# Shaping a minibinder for a NuiA-like nuclease inhibitor

The target was the sugar-non-specific nuclease inhibitor NuiA-like protein from Cyanobacteriota.

Target sequence: MELQPEHYELAIALSAIEGAMAGLWYPSESDALVSLVIYADPLPDTEALAHKLGAGEEHLEIRPAETFFRPVLNNPYWASEQGGHLAQKFANLRDVLETHLEDIHSIRVGVVNVTVYLLGRHSSGCFLGACTHVVET

Starting binder sequence: MSLDFLNLEKIREKAREWIEENYPEYASSKGKLTYGVAVPISDNTVLHYARAEYDGEKMLFIFLIEYDKDDPENGEYKIIGSGPIELQ

Predicted complex (target, then binder):
């Protein structure tokens, strides 16, 4: 009864990503937690994934990954001790995601109560990444 | 619903039993055990892991668990693959 290399590789990626986001929250009007999401369905690309995630919603948008990070990484408050070094934590999350995933994109679903995904493809074929929620009035 | 068809309590129970049997120090009061996600990798198999720490040593315990595809909520869960990997 032995695990194969692909099982180790996927578990290592999931554990690293989950660890990088543990207790992390996304600065917005709502300050929602960042959580791990996984989609093991055989989807061909990010567009197919986004359409699945956006099914039944009025608004669906795919953005470059940097648009997820920019509000935190580019605000000096979040790099400071008073900001809890949140910028460094998000920079680490970005680095971990880039180590394990390809074609990382941000996917936004909804209006006012927006679900924000940050997802890339792992070599196993799964899409992995982060999910949070923002309120935009 | 669609992602919650697996019985996570049974999956974690099987993982805990294996860790208690094979690496009891990590399941002890001096250890720290954090269960990760469970990912269906086929129609009858889930990948699961637990992060563990004991005396400064960090481990990732990885499990391949077979379940009854016709009754994933109430059926039997069985470890068909398991192993550790040392972190760092």
């Amino acid at each position: 009864m032995e695990l194969q290399p692909e099982h180790y590789e996927l578990a290592i990626a999931l554990s690293a990503i989950e660890g990088a986001m543990a207790g992390l929250w996304y600065p917005s009007e709502s300050d929602a937690l960042v959580s791990l999401v996984i989609y093991a369905d055989p989807l061909p690309d990010t567009e197919a994934l986004a359409h699945k995630l956006g099914a039944g919603e009025e608004h669906l948008e795919i953005r470059p990954a940097e648009t997820f990070f920019r509000p935190v990484l580019n605000n000096p408050y979040w790099a400071s001790e008073q900001g809890g070094h949140l910028a460094q934590k998000f920079a680490n999350l970005r680095d971990v995601l880039e180590t394990h995933l390809e074609d990382i994109h941000s996917i936004r679903v909804g209006v006012v109560n927006v679900t924000v995904y940050l997802l890339g493809r792992h070599s196993s074929g799964c899409f992995l990444g982060a999910c949070t929620h923002v309120v935009e009035t | 619903m669609s992602l919650d068809f697996l019985n996570l309590e049974k999956i974690r129970e099987k993982a805990r039993e294996w860790i208690e049997e094979n690496y009891p120090e990590y399941a002890s009061s001096k250890g720290k055990l954090t269960y990760g996600v469970a990912v269906p990798i086929s129609d009858n198999t889930v990948l699961h892991y637990a992060r563990a720490e004991y005396d400064g040593e960090k481990m990732l315990f990885i499990f391949l668990i077979e379940y009854d595809k016709d009754d994933p909520e109430n059926g039997e869960y069985k470890i068909i693959g398991s192993g550790p990997i040392e972190l760092q």

All structures and outcomes here were computed rather than measured, and each comparison reflects how a structure prediction model scored a variant's interface.

## Trial 1: V39I and G83Y

Together, V39I and G83Y scored far below the starting design, which remained the incumbent, the best design so far. On the binder's first strand, V39 had rested against target I38. The larger isoleucine met L10 and L14 of the target helix instead. On the fourth strand, G83 had only grazed target L3 and Y8, whereas tyrosine packed against L3 and hydrogen-bonded to the backbone of target M1 and L3.

Binder I41 also gained target H7, but binder V37 lost target L36, and binder L47 lost target L10 and A11. The added bulk may have unseated existing packing, though neither substitution could be blamed alone.

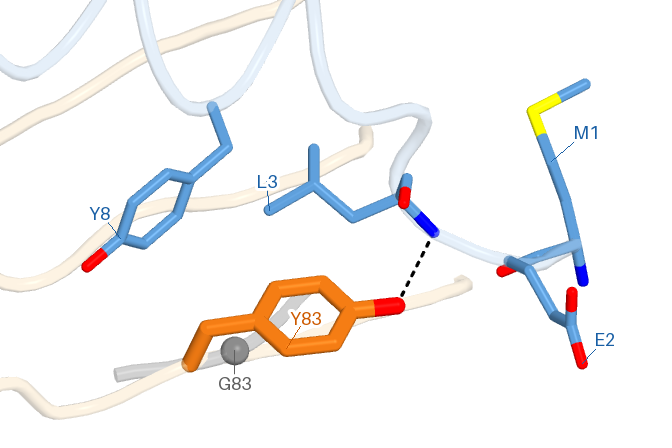
G83Y near target M1, E2, L3 and Y8, with the old side chain in gray, the new one in orange and target residues in blue. Only one of the repeated predictions is pictured each time, with dashes for its possible hydrogen bonds; the text counts only contacts that most of the models share.

## Trial 2: L47A

L47A scored below the incumbent and was dropped. From the second strand, the leucine had reached L10 and A11 on the target helix. Alanine made no lasting contact, and binder Y49 lost its packing against target A11 as well. A single methyl group was probably too short to cover this nonpolar patch.

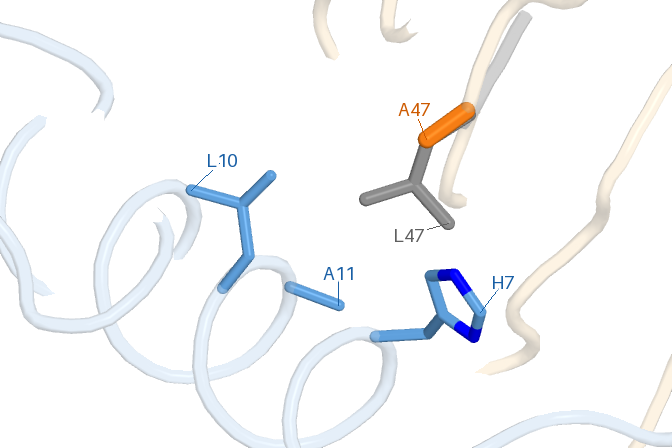
L47A beside target H7, L10 and A11.

## Trial 3: E73K and I80V

The combination of E73K and I80V came out about level with the incumbent, and neither was kept. Binder position 73 lay in a loop and had no stable contact with the target, whichever charge it carried. On the fourth strand, I80 had brushed target M1 and E2, while V80 formed a backbone-to-backbone hydrogen bond with M1. Chain ends are often mobile, which may be why that bond brought no evident benefit.

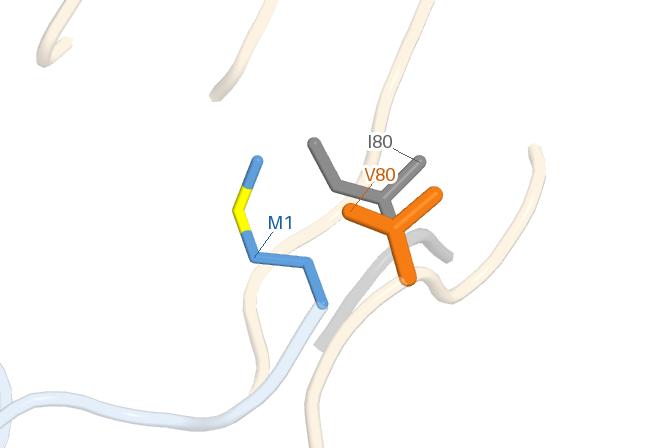
I80V next to target M1.

## Trial 4: S42E

With S42E, the score was essentially unchanged and the incumbent stayed. Neither serine nor glutamate at this first-strand position engaged the target consistently, so the new negative charge presumably had little to attract or repel.

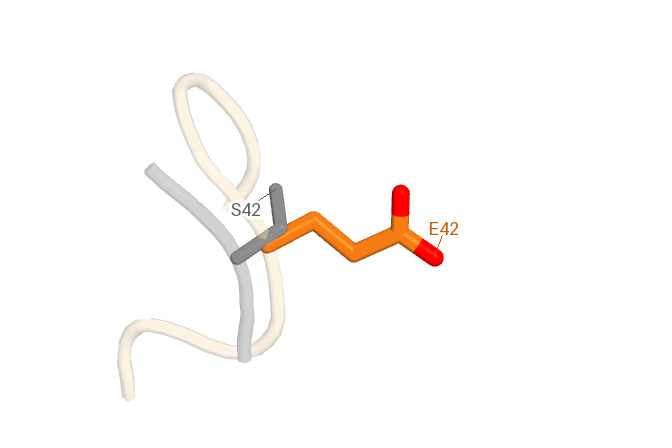
S42E, with no target residue near enough to be drawn.

## Trial 5: Y49L and R51Q

A variant carrying Y49L and R51Q, both on the second strand, scored below the incumbent. Y49 had lain across target A11, L14 and S15, making hydrogen bonds to E18 and the backbone of L14. Leucine, with neither ring nor hydroxyl, kept only the A11 contact. R51 had hydrogen-bonded to the backbone of target S15, which the shorter glutamine scarcely reached.

Binder L47 also lost target A11, and binder L60 lost target I12. Giving up both packing and hydrogen bonds along the helix was a plausible cause, although each substitution's share was unknown. Both were discarded.

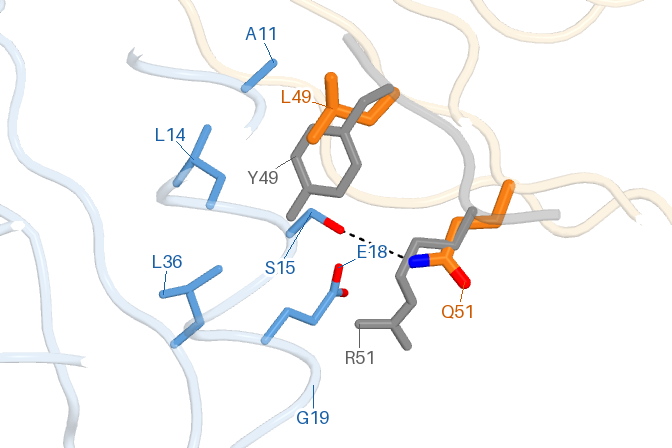
Y49L and R51Q with target A11, L14, S15, E18, G19 and L36.

## Trial 6: T45V

T45V scored on a par with the incumbent and was not retained. It exchanged a hydroxyl for a methyl group on the second strand while preserving the branched shape that suits a sheet. Neither residue held a contact with the target, consistent with the neutral result.

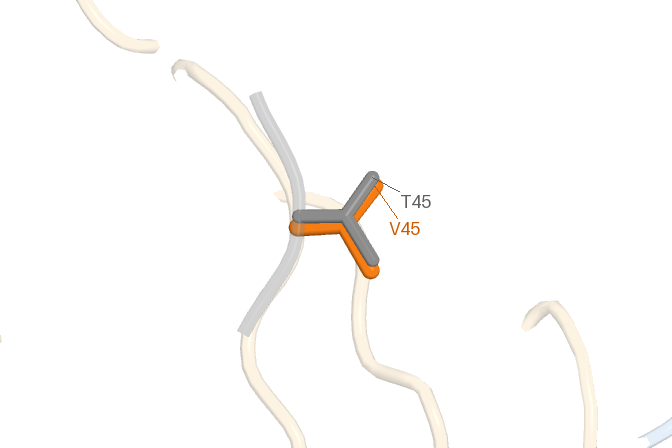
T45V, with no target residue within drawing range.

## Trial 7: G81A

G81A scored above the incumbent and took its place. Glycine on the fourth strand had made only glancing contact with target M1 and L3, while alanine packed against target E2 and L3. The added methyl group probably filled a small space beside the target's N-terminal segment. Alanine also restricts the backbone more than glycine does, which may have steadied the strand. Subsequent variants were built on this design.

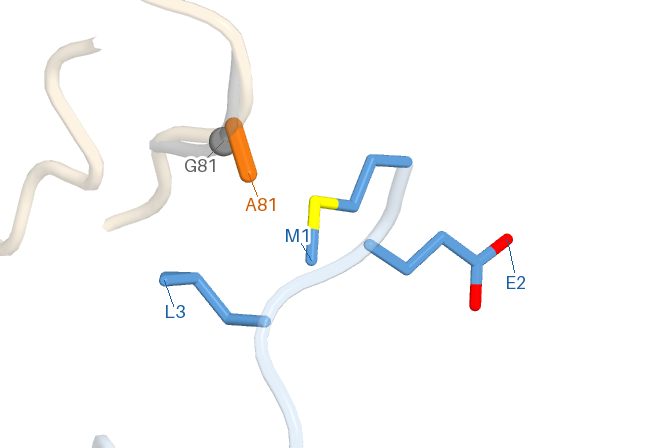
G81A alongside target M1, E2 and L3.

## Trial 8: V39L and R51L

Pairing V39L with R51L put the score below that of the new incumbent, so both were set aside. L39 retained target I38 and added target L10, but binder V37 lost target L36 and binder L47 lost target A11. The same two contacts had disappeared in the variant containing V39I, hinting that position 39 had little room for anything larger than valine.

Meanwhile, R51 had packed against target S15 in the incumbent, and L51 hardly met it. Either substitution could have contributed to the decline.

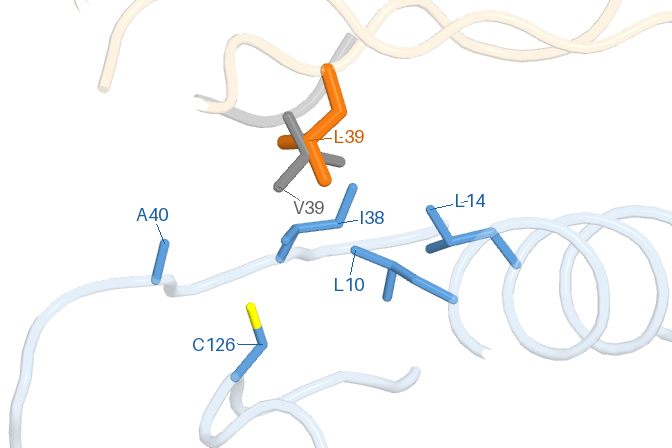
V39L among target L10, L14, I38, A40 and C126.

## Trial 9: R51H and L60R

R51H with L60R landed far below the incumbent and went no further. On the third strand, L60 had covered target A11, I12 and S15. Arginine replaced that packing with a hydrogen bond to S15, and H51 likewise traded packing on S15 for a hydrogen bond to it.

Other contacts shifted too: binder V37 gained target L14, binder I62 gained target H7, and binder I85 moved from target Y8 to I12. Placing a charge over a largely nonpolar stretch of helix was a likely cost, though L60R was not tested alone. The new hydrogen bonds evidently did not compensate.

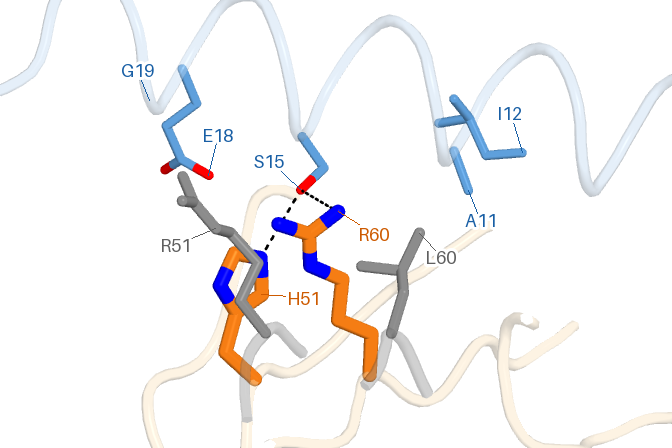
L60R and R51H facing target A11, I12, S15, E18 and G19.

## Trial 10: L60I

The single substitution L60I scored below the incumbent. Of leucine's partners, target A11, I12 and S15, isoleucine held only I12. Binder I85 also picked up target I12, while binder L47 lost target L10.

Leucine and isoleucine have the same atoms, but isoleucine branches closer to the backbone. The result suggested that this site depended on shape as well as hydrophobicity, and leucine stayed.

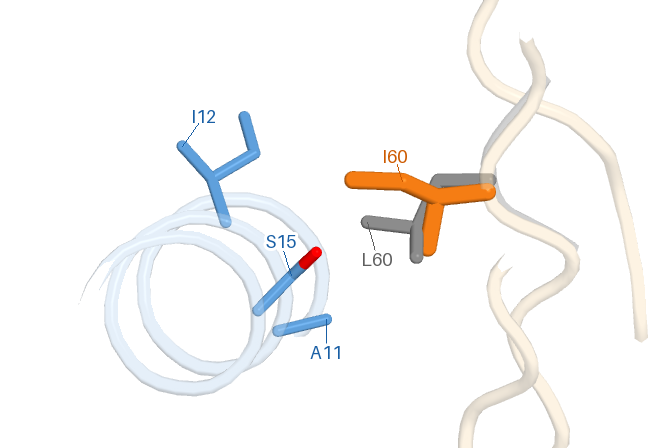
L60I against target A11, I12 and S15.

## Trial 11: L64A

L64A fell below the incumbent and was not adopted. This third-strand leucine had touched target M1, L3 and H7, spanning the N-terminal segment and the start of the helix. Alanine reached only M1. Binder I41 gained target H7, but binder L60 lost target A11. The shorter side chain probably left a gap that the I41 contact could not make up for.

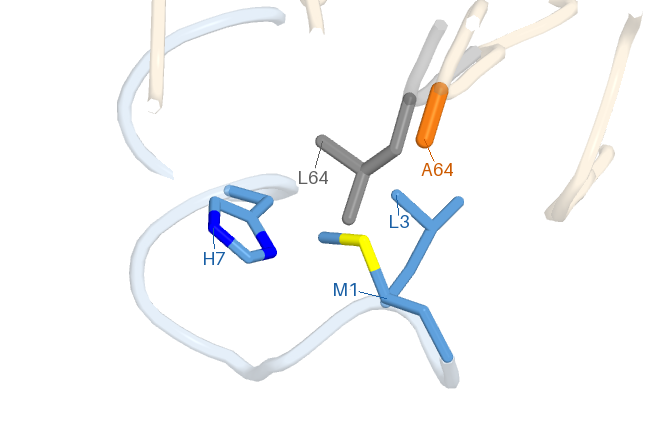
L64A near target M1, L3 and H7.

## Trial 12: L64S

At the same position, L64S also scored below the incumbent. Small, polar serine merely skimmed target L3, where leucine had packed against M1, L3 and H7.

Elsewhere, binder I41 gained target H7, binder I85 gained target I12, and binder S82 made a backbone-to-backbone hydrogen bond with target M1. Against that, binder R51, L60 and A81 lost their packing on target S15, A11 and E2, respectively. Both replacements pointed to a need for a sizeable nonpolar side chain at position 64, which remained leucine.

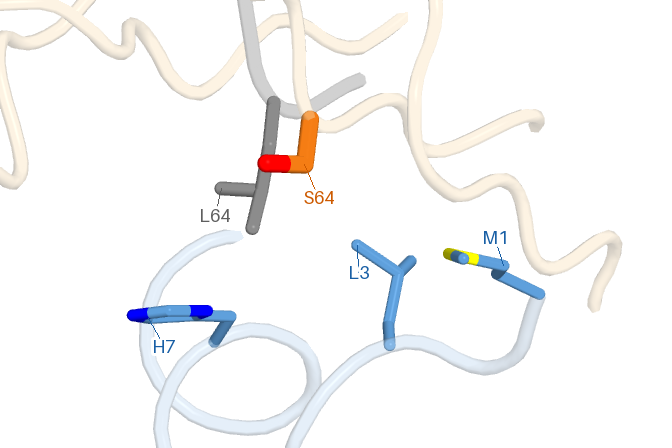
L64S with target M1, L3 and H7.

## Trial 13: L3F and V37A

L3F and V37A together lifted the score above the incumbent's, and both were carried forward. In the binder's N-terminal loop, L3 had only brushed target I38. Phenylalanine packed against both I38 and A40 of the target. On the first strand, binder V37 had packed against target L36 and I38, while alanine kept just faint contact with those residues and target E18.

One side chain thus grew as another shrank beside the same target strand. The aromatic ring may have covered that nonpolar surface better, perhaps with room provided by the alanine, but the improvement could be credited only to the pair.

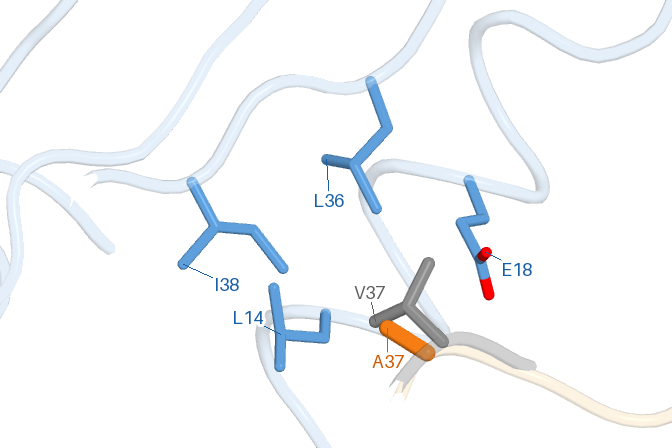
V37A opposite target L14, E18, L36 and I38.

## Trial 14: I62V

I62V roughly matched the new incumbent and did not replace it. From the third strand, valine packed against the same target residues as isoleucine: L3, Y8 and A11. Both side chains are nonpolar and branch next to the backbone, and isoleucine's extra carbon appeared dispensable here.

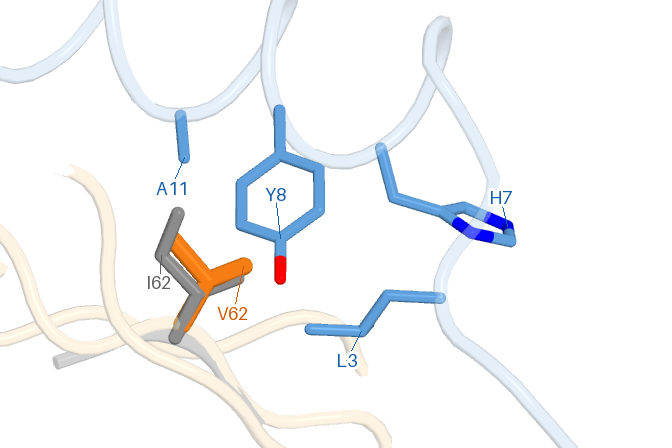
I62V amid target L3, H7, Y8 and A11.

## Trial 15: V39R

V39R sent the score far below the incumbent's, and valine was retained. Arginine still packed against target I38, and the only loss elsewhere was between binder L47 and target H7, so the contacts did not explain the size of the drop. One possibility was the cost of fitting a long, charged side chain into nonpolar surroundings. That would agree with the earlier paired trials, in which variants with larger residues at position 39 also scored lower.

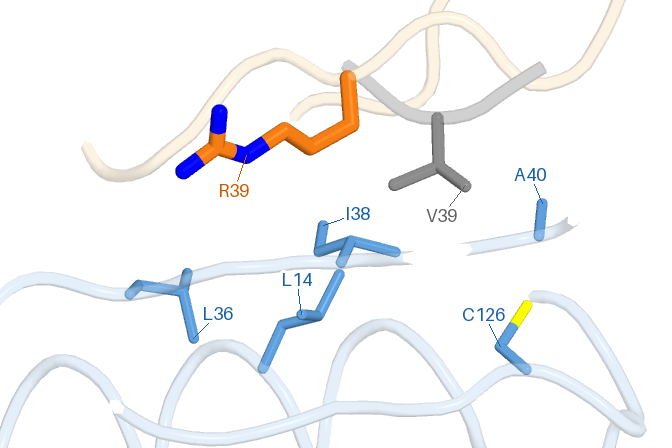
V39R with target L14, L36, I38, A40 and C126.

## Trial 16: Y49H and A81L

The variant with Y49H and A81L scored far below the incumbent and was discarded. Histidine preserved tyrosine's packing on target A11, L14 and S15 and its hydrogen bond to E18, losing only the packing against E18. L81 kept target E2 and L3 and added M1, which binder I80 lost.

There were other gains: hydrogen bonds from the backbone of binder A37 to target E18 and from binder R51 to the backbone of target S15, plus packing of binder I85 on target I12. These contacts did not account for so large a fall. Histidine's smaller, more polar ring may have fitted less well, or leucine may have crowded a space suited to alanine.

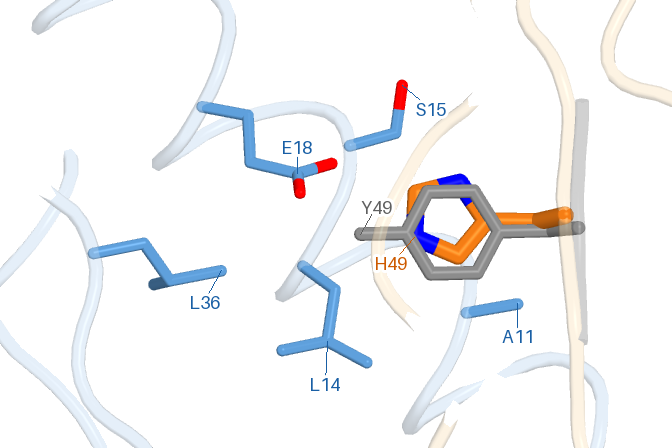
Y49H beside target A11, L14, S15, E18 and L36.

## Trial 17: S2P

S2P left the score about where it was, and the incumbent stood. Serine in the binder's N-terminal loop had no persistent target contact, and proline only grazed target I38. Any stiffening of the loop seemed to matter little to the interface.

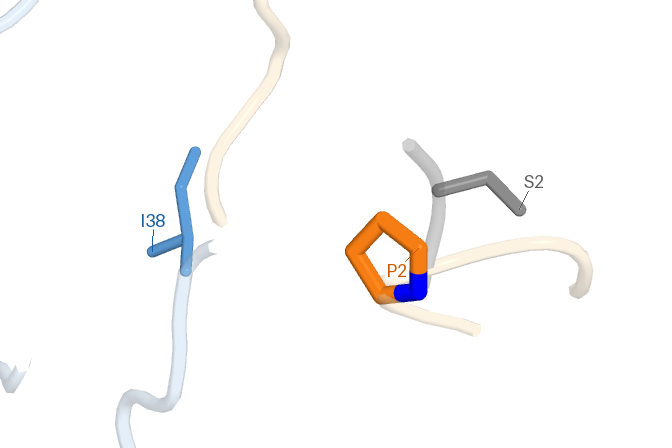
S2P near target I38.

## The final design

The best design overall came from trial 13 and carried L3F, V37A and G81A. It scored far above the starting design, and its interface was predicted with confidence.

Final binder sequence: MSFDFLNLEKIREKAREWIEENYPEYASSKGKLTYGAAVPISDNTVLHYARAEYDGEKMLFIFLIEYDKDDPENGEYKIIASGPIELQ

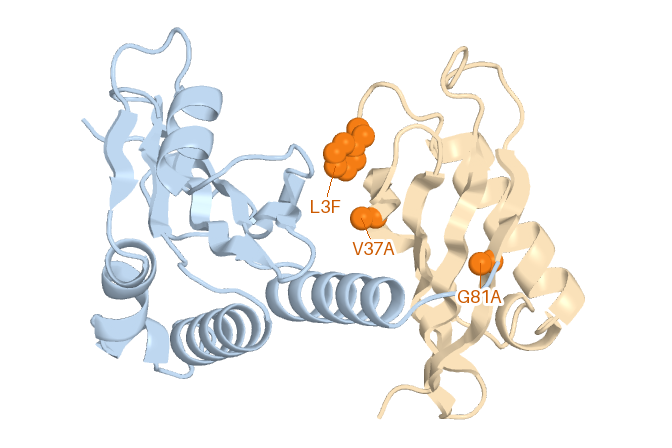
The whole final complex, with the target in pale blue, the binder in pale orange and the side chains that differ from the start as orange spheres.

## What this target wants from a binder

The predictions favored a closely fitted, mostly nonpolar sheet laid against the target helix. Binder L47 covered target H7, L10 and A11, binder L60 covered A11, I12 and S15, and binder L64 bridged target L3 and H7. Leucine outscored every replacement tried at these positions, even isoleucine at 60. Position 62 accepted isoleucine or valine against target L3, Y8 and A11, while binder I85 also met Y8.

Farther along the helix, the favored design combined packing with polar chemistry. Binder Y49 lay over target A11, L14, S15 and E18 and hydrogen-bonded to E18. Binder R51 packed on target S15 and formed a salt bridge with E18. Every variant replacing either scored lower, though each carried two substitutions.

At the edges, the predictions favored alanine at binder position 81 against target E2 and L3, with binder I80 on target M1. Around target I38 they favored a compact valine at 39 and an aromatic F3 paired with a small A37, while the binder's own M1 lay along target L36, V37 and I38.

The predictions argued against shortening the interface leucines and, less conclusively, against extra bulk at 39 or charge at 60. Arginine at 39 was strongly disfavored on its own. Substitutions away from the interface made little difference, and additional contacts alone did not guarantee better predicted binding, especially when existing nonpolar packing was lost.